# Mutational analysis of a minibinder against an Acinetobacter HPt domain-containing protein

The target was an HPt domain-containing protein from the Acinetobacter calcoaceticus/baumannii complex.

Target sequence: MYKDFIINQIESSIKNMEDALSLDSKFNQQRQLNETMHYAKGLVTGLGLANVIDLNEYKMYIEDISDQHSALLEKIASNVLGKV

Starting binder sequence: SEARREAIRLRERPVRKSIFSLAIDAEAAAREADPELRRELLARIARGVARAREDLEELGEDEEYGGSPEFDRLARRFDALQRLVDEAVDRANQ

Modelled complex:
């Protein structure tokens, strides 16, 4: 179904944020994490403006993206703050 | 109430992200080879830390959240950030 395809694209964009952790420096990990977050937000926003997803779905996905970003950012930072 | 807890969670998240982002930035800035640029980056980060402190203190004014283990953990993370940045700034000024 076309709706299932759209949902899979959104969920993939959120999951792909995890790929930032494969980079070799924390600075590059943060940069990649932020870039993939902005991509996911852009996708969700575009679909909302096109009425492919409704306002409640839009708000839910924006929150999911923000939660994923926070969790991954904490993972990147934990080694830095733990060293001190 | 549930609405109150959600409001605190939404206010906490940007402060938590700021603390983590500043820590990552500070480690990277401390490794900058150009001493003038290094000092400038660390000074900007120190100002960001001061703002994060204000935001953290404001979160702590909520009696329920300010007494919580979650707030205590965040405050300890902030203290570690403050020490990291202060030490890096001191080294950059020598």
């Amino acid at each position: 179904m076309y709706k299932d395809f759209i949902i899979n694209q959104i969920e993939s964009s959120i999951k792909n944020m995890e790929d930032a952790l494969s980079l070799d420096s924390k600075f590059n990990q943060q940069r990649q994490l932020n870039e993939t977050m902005h991509y996911a937000k852009g996708l969700v926003t575009g679909l909302g403006l096109a009425n492919v997803i409704d306002l409640n779905e839009y708000k839910m996905y924006i929150e999911d993206i923000s939660d994923q970003h926070s969790a991954l950012l904490e993972k990147i930072a934990s080694n830095v703050l733990g060293k001190v | 109430s549930e609405a109150r807890r959600e409001a605190i969670r939404l206010r906490e998240r940007p402060v938590r992200k700021s603390i983590f982002s500043l820590a990552i930035d500070a480690e990277a800035a401390a490794r900058e080879a150009d001493p003038e640029l290094r000092r400038e980056l660390l000074a900007r980060i120190a100002r960001g830390v001061a703002r994060a402190r204000e935001d953290l203190e404001e979160l702590g004014e909520d009696e329920e959240y300010g007494g919580s283990p979650e707030f205590d953990r965040l405050a300890r993370r902030f203290d570690a950030l403050q020490r990291l940045v202060d030490e890096a700034v001191d080294r950059a000024n020598q």

All structures and outcomes described here were computed predictions, not laboratory measurements.

## 1. Positions 17 and 18

The variant taking binder lysine 17 to asparagine and serine 18 to alanine looked, in the prediction, like a better binder than the starting design. In helix 1, Lys17 had hydrogen-bonded to target Ser66 and His69 and lain against His69, Ser70 and Leu73. The shorter, neutral Asn17 hydrogen-bonded to Ser70 and still touched Leu73. Position 18 had no lasting target contact before or after, and binder Arg13 and Arg16 lost hydrogen bonds to target Ser66 and Ser70, respectively. These thinner contacts did not explain the gain. Both mutations were carried into the working design.

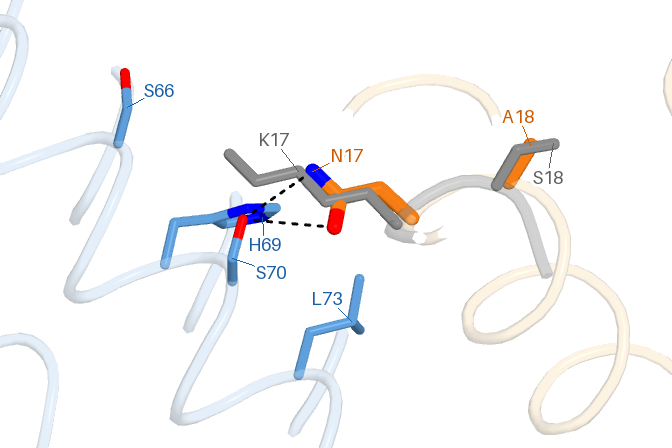
Lysine 17 to asparagine and serine 18 to alanine, with old side chains in gray, new ones in orange, and target Ser66, His69, Ser70 and Leu73 in blue. Each close-up shows one of several predicted models, with close polar atoms joined by dashes; only those that persist from model to model count as bonds in the text.

## 2. Positions 20 and 23

The outcome of mutating binder phenylalanine 20 to asparagine and alanine 23 to isoleucine was a predicted gain in binding. Asn20 retained the phenylalanine's contacts with target Leu73, Glu74 and Ala77 but gave up Leu81. Whereas Ala23 had reached only Leu81, Ile23 covered target Ala77, Val80 and Leu81, a nonpolar patch suited to a branched hydrocarbon side chain.

Binder Arg16 also gained a salt bridge to target Glu74. In helix 4, binder Arg77 left target Val84, settled against Glu74 and hydrogen-bonded to Ser78. Improved packing and charge pairing may both have contributed, although neither mutation could be credited alone. Both joined the working design.

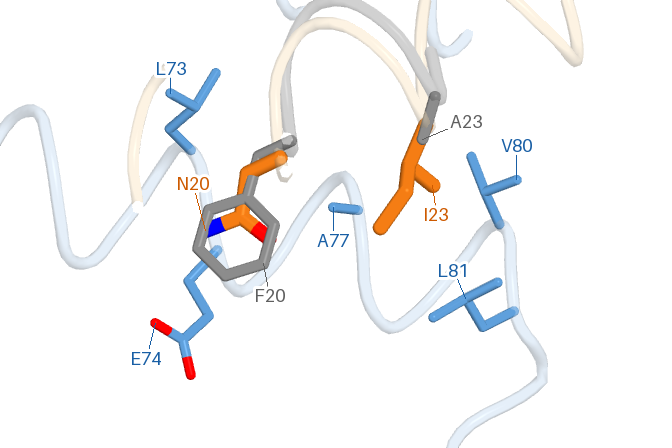
Phenylalanine 20 to asparagine and alanine 23 to isoleucine, beside target Leu73, Glu74, Ala77, Val80 and Leu81.

## 3. Positions 9 and 13

With binder arginine 9 mutated to isoleucine and arginine 13 to lysine, predicted binding deteriorated sharply, and the variant could not be placed reliably on the target. Arg9 had made no persistent target contact, but Arg13 had formed salt bridges with target Glu63 and Asp67 and rested on Ser66. Lysine preserved the charge, but perhaps lacked the broad guanidinium group needed to span these carboxylates. The working design was retained.

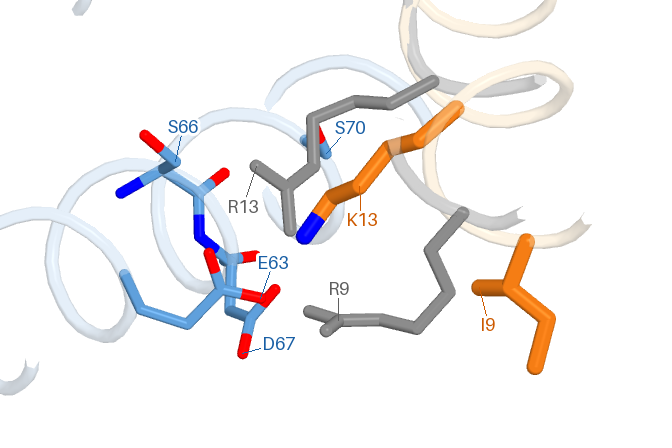
Arginine 13 to lysine and arginine 9 to isoleucine, overlaid on the earlier pose near target Glu63, Ser66 and Asp67.

## 4. Positions 27 and 80

When the binder carried glutamate 27 to asparagine and alanine 80 to tyrosine, the modelled complex appeared far less stable than that of the working design. No dependable binding mode emerged. Binder Glu27 had lain against target Val80, and binder Ala80, in helix 4, against target Leu81. Asparagine may have offered too little aliphatic surface, or the tyrosine ring may have crowded a space that fitted a methyl group. Neither mutation was kept.

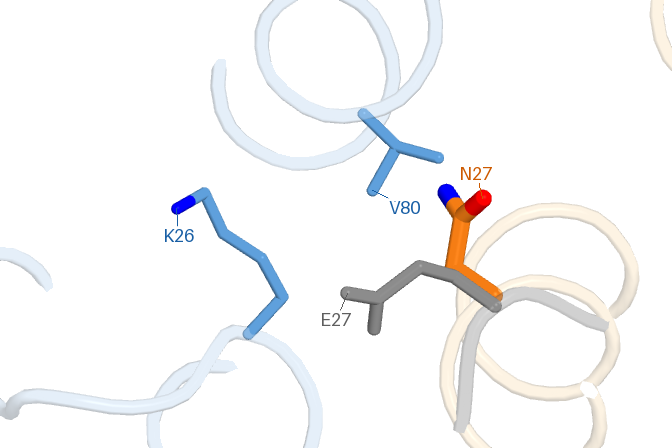
Glutamate 27 to asparagine, overlaid on the earlier pose near target Lys26 and Val80.

## 5. Positions 13 and 17

Mutating binder arginine 13 to histidine and asparagine 17 to glutamine seemingly gave a much lower predicted affinity, and left the docking uncertain. Histidine, shorter and mostly uncharged, was unlikely to reproduce the salt bridges to target Glu63 and Asp67. Glutamine's extra methylene might also have moved the amide away from target Ser70, although the longer lysine had fitted here in the starting design. The pair was discarded.

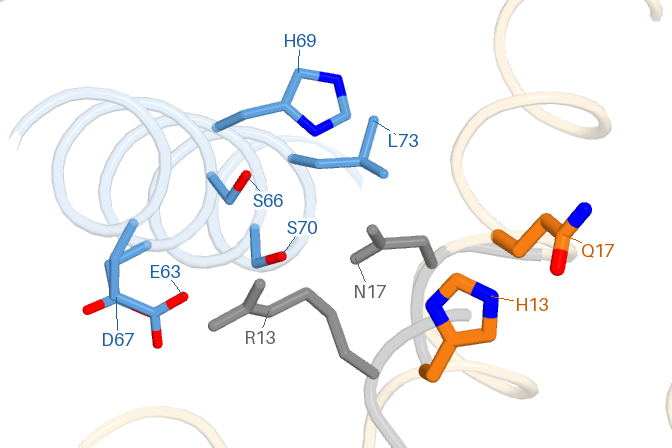
Arginine 13 to histidine and asparagine 17 to glutamine, overlaid on the earlier pose near target Glu63, Asp67, Ser70 and Leu73.

## 6. Positions 23 and 27

The variant taking binder isoleucine 23 to methionine and glutamate 27 to alanine looked like a far worse binder in the prediction, with no credible placement on the target. Both original residues had touched target Val80, and Ile23 had also met Ala77 and Leu81. A flexible methionine beside a truncated neighbour plausibly covered this patch less snugly. The working design stood.

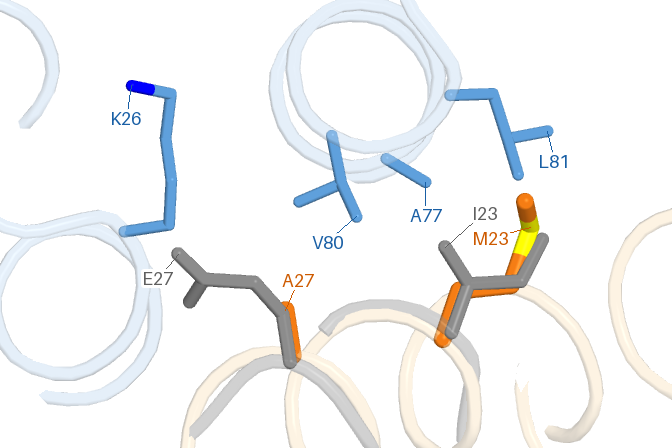
Isoleucine 23 to methionine and glutamate 27 to alanine, overlaid on the earlier pose near target Lys26, Ala77, Val80 and Leu81.

## 7. Positions 13 and 27

The outcome of mutating binder arginine 13 to histidine and glutamate 27 to methionine was a large predicted loss of binding. The orientation of the binder was unresolved. Methionine might have been expected to suit target Val80, which Glu27 had touched, but removal of the Arg13 salt bridges to target Glu63 and Asp67 could have masked any benefit. Neither mutation was adopted.

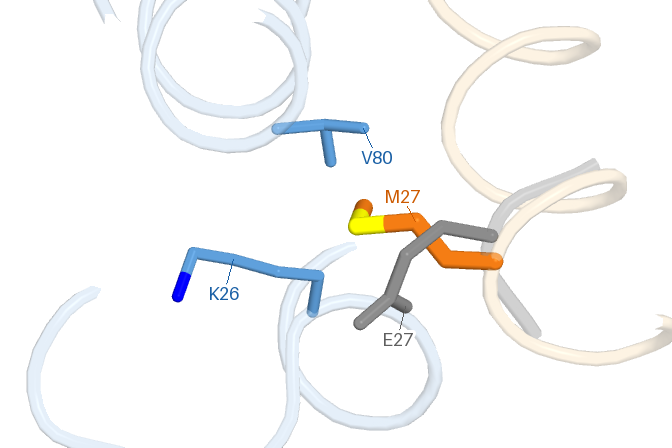
Glutamate 27 to methionine, overlaid on the earlier pose near target Lys26 and Val80.

## 8. Positions 13 and 16

For the variant with binder arginine 13 mutated to alanine and arginine 16 to tyrosine, predicted binding probably deteriorated greatly. No trustworthy complex was obtained. Arg13 had paired with target Glu63 and Asp67, and Arg16 with Glu74. Neither replacement carried a positive charge, so the binder presumably lost much of its complementarity to this acidic helix. The working design was unchanged.

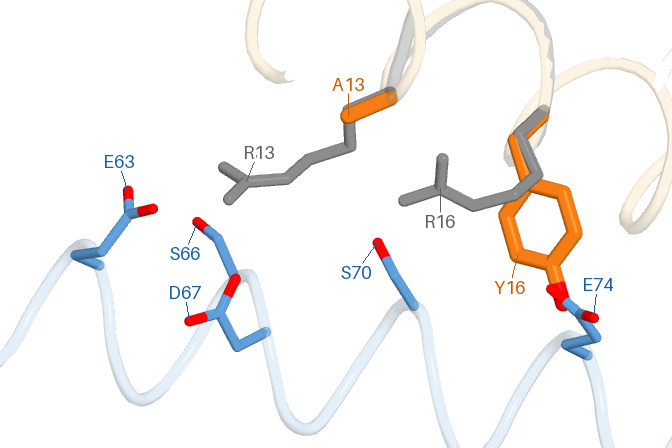
Arginine 13 to alanine and arginine 16 to tyrosine, overlaid on the earlier pose near target Glu63, Asp67 and Glu74.

## 9. Positions 6 and 16

With binder glutamate 6 mutated to asparagine and arginine 16 to lysine, the complex was predicted to be much less stable than that of the working design. Asn6 removed a negative charge that had sat near target Glu63, in principle a relief, but formed no lasting contact. Lys16 did not maintain the salt bridge to target Glu74, the binder shifted, and its Arg77 no longer lay against Glu74. Positive charge alone therefore seemed insufficient at position 16. The variant was set aside.

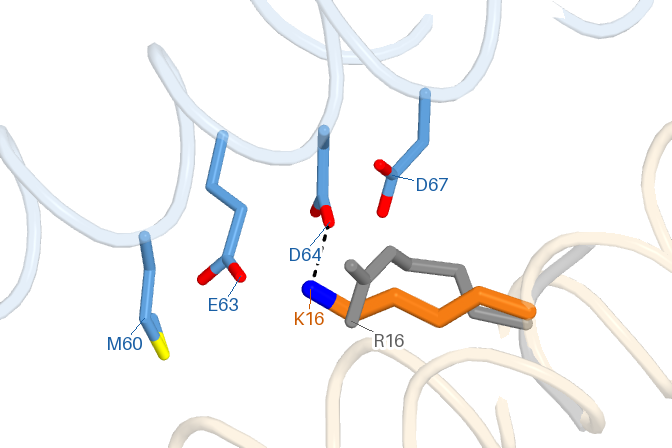
Arginine 16 to lysine, with the old binder overlaid on the new pose near target Met60, Glu63, Asp64 and Asp67.

## 10. Positions 16 and 28

The computed affinity of the variant taking binder arginine 16 to glutamine and alanine 28 to phenylalanine was far below that of the working design. Neutral Gln16 lost the link to target Glu74. Ala28 had touched target Phe27, whereas Phe28 met target Thr45 and Leu49 in a displaced arrangement that also cost binder Arg77 its packing against Glu74. The ring may have been too large for the original site, and its new contacts apparently did not compensate. Both mutations were dropped.

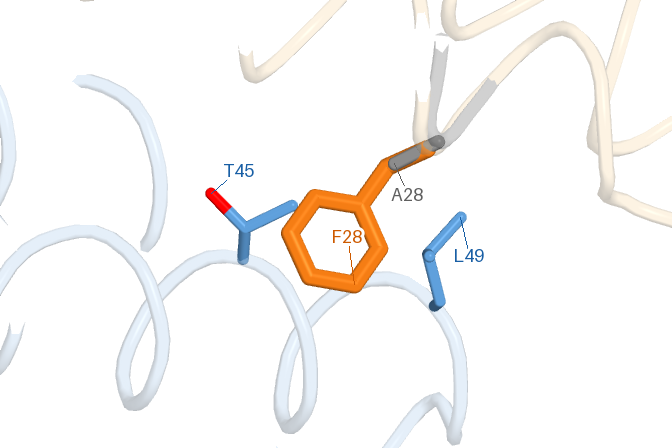
Alanine 28 to phenylalanine, with the old binder overlaid on the new pose near target Thr45 and Leu49.

## 11. Positions 20 and 77

The variant taking binder asparagine 20 to tyrosine and arginine 77 to histidine looked like a much worse binder in the model. It docked differently, with Tyr20 hydrogen-bonding to target Asn34 and touching Leu73, but no longer Glu74 or Ala77. Binder His77 still touched target Glu74, without the arginine's salt bridge to it or hydrogen bond to Ser78. Losing these polar anchors may have favored the rearrangement. The working design was kept.

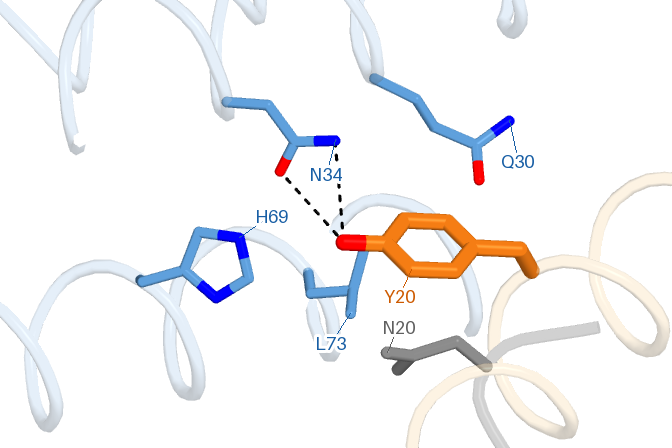
Asparagine 20 to tyrosine, with the old binder overlaid on the new pose near target Gln30, Asn34, His69 and Leu73.

## 12. Positions 20 and 25

Mutating binder asparagine 20 to phenylalanine and aspartate 25 to asparagine produced a severe loss of predicted binding. The binder took up another orientation, in which position 20 exchanged target Leu73, Glu74 and Ala77 for Phe27 and Gln30, with a backbone hydrogen bond to Gln30. Asn25 lacked the aspartate's hydrogen bond to Gln30, perhaps because an amide is a weaker acceptor than a carboxylate. Phenylalanine had occupied the original site in the starting design, so its bulk alone was not a sufficient explanation. Neither mutation was carried forward.

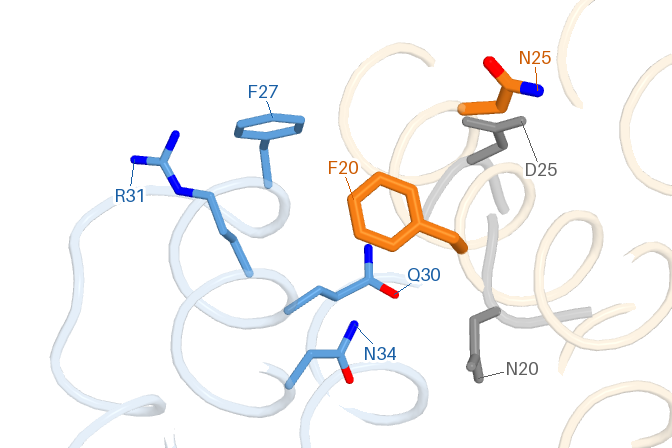
Asparagine 20 to phenylalanine and aspartate 25 to asparagine, with the old binder overlaid on the new pose near target Phe27, Gln30, Arg31 and Asn34.

## 13. Positions 9 and 27

For binder arginine 9 to lysine with glutamate 27 to glutamine, binding was predicted to deteriorate markedly, and no reliable placement was found. The earlier contacts did not account for this, since Arg9 had no regular target partner and glutamine could in principle have touched target Val80 as Glu27 had. A longer-range attraction between the glutamate and target Lys26 remained a conjecture. The working design was retained.

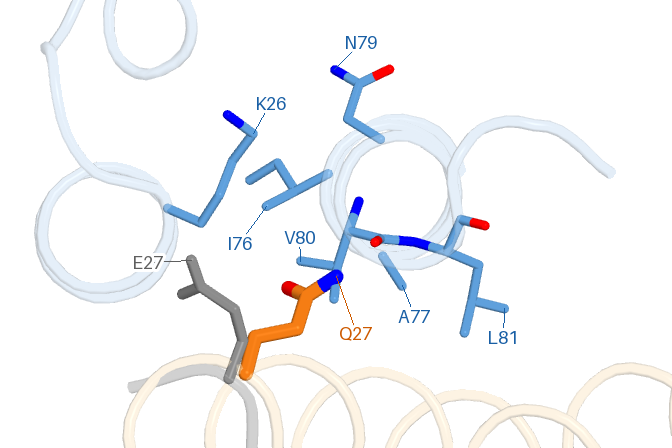
Glutamate 27 to glutamine, overlaid on the earlier pose near target Lys26, Ile76 and Val80.

## 14. Positions 13 and 21

Carrying binder arginine 13 to lysine and serine 21 to glutamine, the computed complex appeared far less stable than that of the working design. Its geometry was again uncertain. Ser21 had hydrogen-bonded to target Gln30, and glutamine may have been too long for that spacing. However, lysine could equally have weakened the pairing with target Glu63 and Asp67, consistent with the other Arg13 variants. The pair was not adopted.

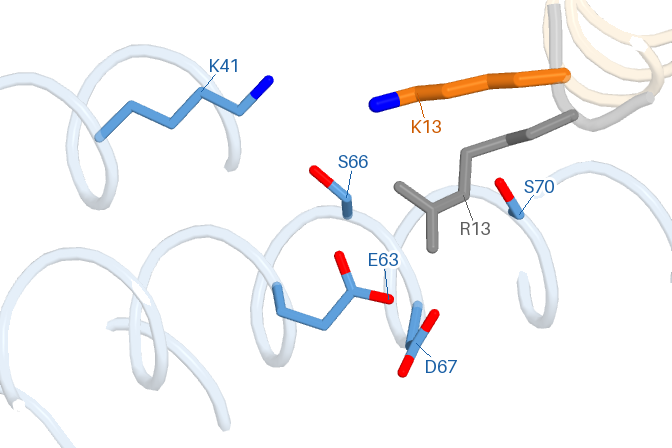
Arginine 13 to lysine, overlaid on the earlier pose near target Glu63, Ser66, Asp67 and Ser70.

## 15. Positions 23 and 77

Mutating binder isoleucine 23 to alanine and arginine 77 to leucine seemingly lowered the predicted affinity by a wide margin, leaving no convincing binding mode. Alanine restored the small residue that had reached target Leu81 but not Ala77 or Val80. Leucine could supply neither the salt bridge to target Glu74 nor the hydrogen bond to Ser78. Nonpolar and polar contacts were thus probably weakened together, and the working design stood.

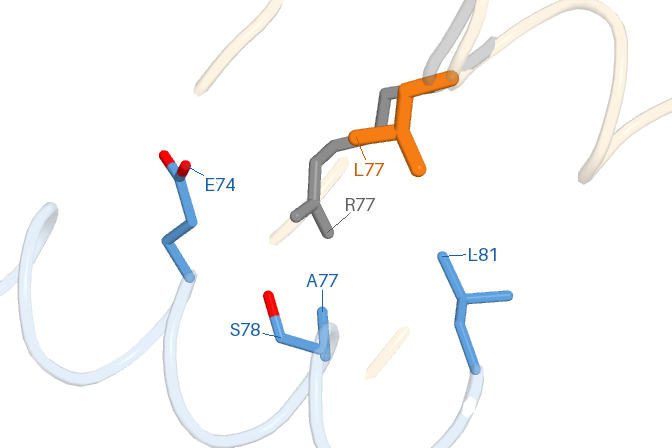
Arginine 77 to leucine, overlaid on the earlier pose near target Glu74, Ala77, Ser78 and Leu81.

## 16. Positions 16 and 23

The variant taking binder arginine 16 to lysine and isoleucine 23 to methionine was predicted to be a far poorer binder, and could not be docked with confidence. Both mutations preserved chemical class while altering shape. The salt bridge to target Glu74 may have required arginine's reach, and the patch at target Ala77, Val80 and Leu81 may have preferred isoleucine's branching. Neither mutation was kept.

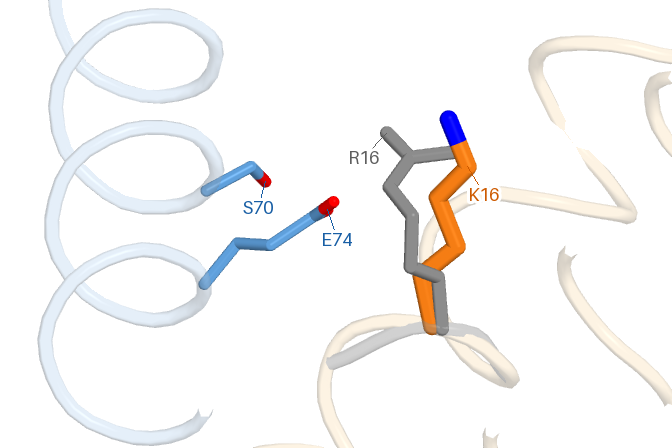
Arginine 16 to lysine, overlaid on the earlier pose near target Ser70 and Glu74.

## 17. Positions 6 and 16

The outcome of mutating binder glutamate 6 to aspartate and arginine 16 to aspartate was a large loss of predicted binding. Asp6 no longer sat close to target Glu63, and neither aspartate held a target contact. The binder moved, and its Arg77 lost both its packing and its salt bridge with target Glu74. Charge reversal at position 16 plausibly turned attraction to Glu74 into repulsion. The variant was discarded.

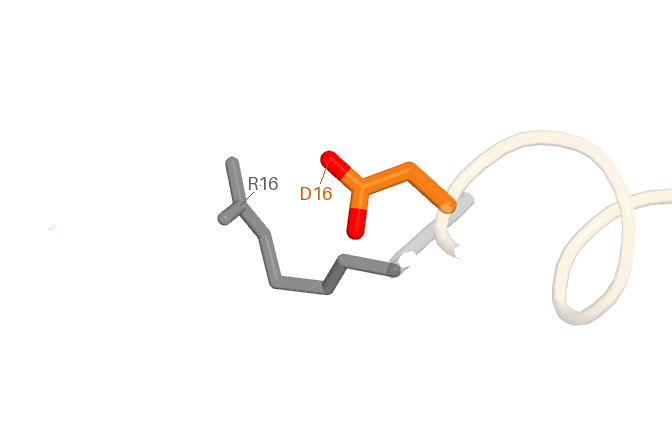
Arginine 16 to aspartate, with the old binder overlaid on the new pose and no target residue near enough to be drawn.

## The resulting design and the target's preferences

The best design overall came from trial 2 and combined lysine 17 to asparagine, serine 18 to alanine, phenylalanine 20 to asparagine and alanine 23 to isoleucine. It was predicted to bind far better than the starting design, through a confidently modelled interface.

Final binder sequence: SEARREAIRLRERPVRNAINSLIIDAEAAAREADPELRRELLARIARGVARAREDLEELGEDEEYGGSPEFDRLARRFDALQRLVDEAVDRANQ

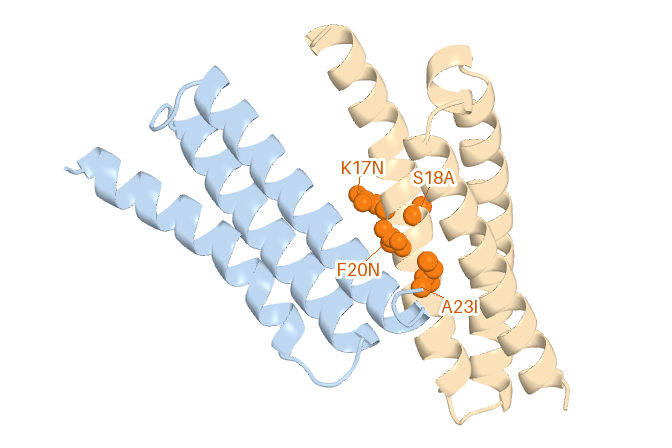
The whole final complex, with the target in pale blue, the binder in pale orange, and side chains that differ from the start as orange spheres.

Because mutations were always paired, preferences at individual positions remained inferences. The predictions favored an interface carried by binder helix 1 and supported by helix 4. The target's acidic residues were best met by arginines, with binder Arg13 facing Glu63 and Asp67, and binder Arg16 and Arg77 facing Glu74. The target's nonpolar surface suited branched side chains, with binder Ile23 against Ala77, Val80 and Leu81, and binder Ile24 against Leu73, Ile76 and Ala77. Small alanines at binder positions 28 and 80 met target Phe27 and Leu81, respectively, and glutamate was favored at binder position 27, beside target Val80. Short polar residues completed the binder's face: Asn17 at target Ser70, Asn20 over target Leu73, Glu74 and Ala77, and Ser21 and Asp25 at target Gln30.

The predictions disfavored variants that replaced the interface arginines, even with lysine at positions 13 and 16, or that altered Ile23 or Glu27. They also argued against variants that lengthened Asn17 or Ser21, neutralized Asp25, or introduced aromatic rings at binder positions 20, 28 or 80.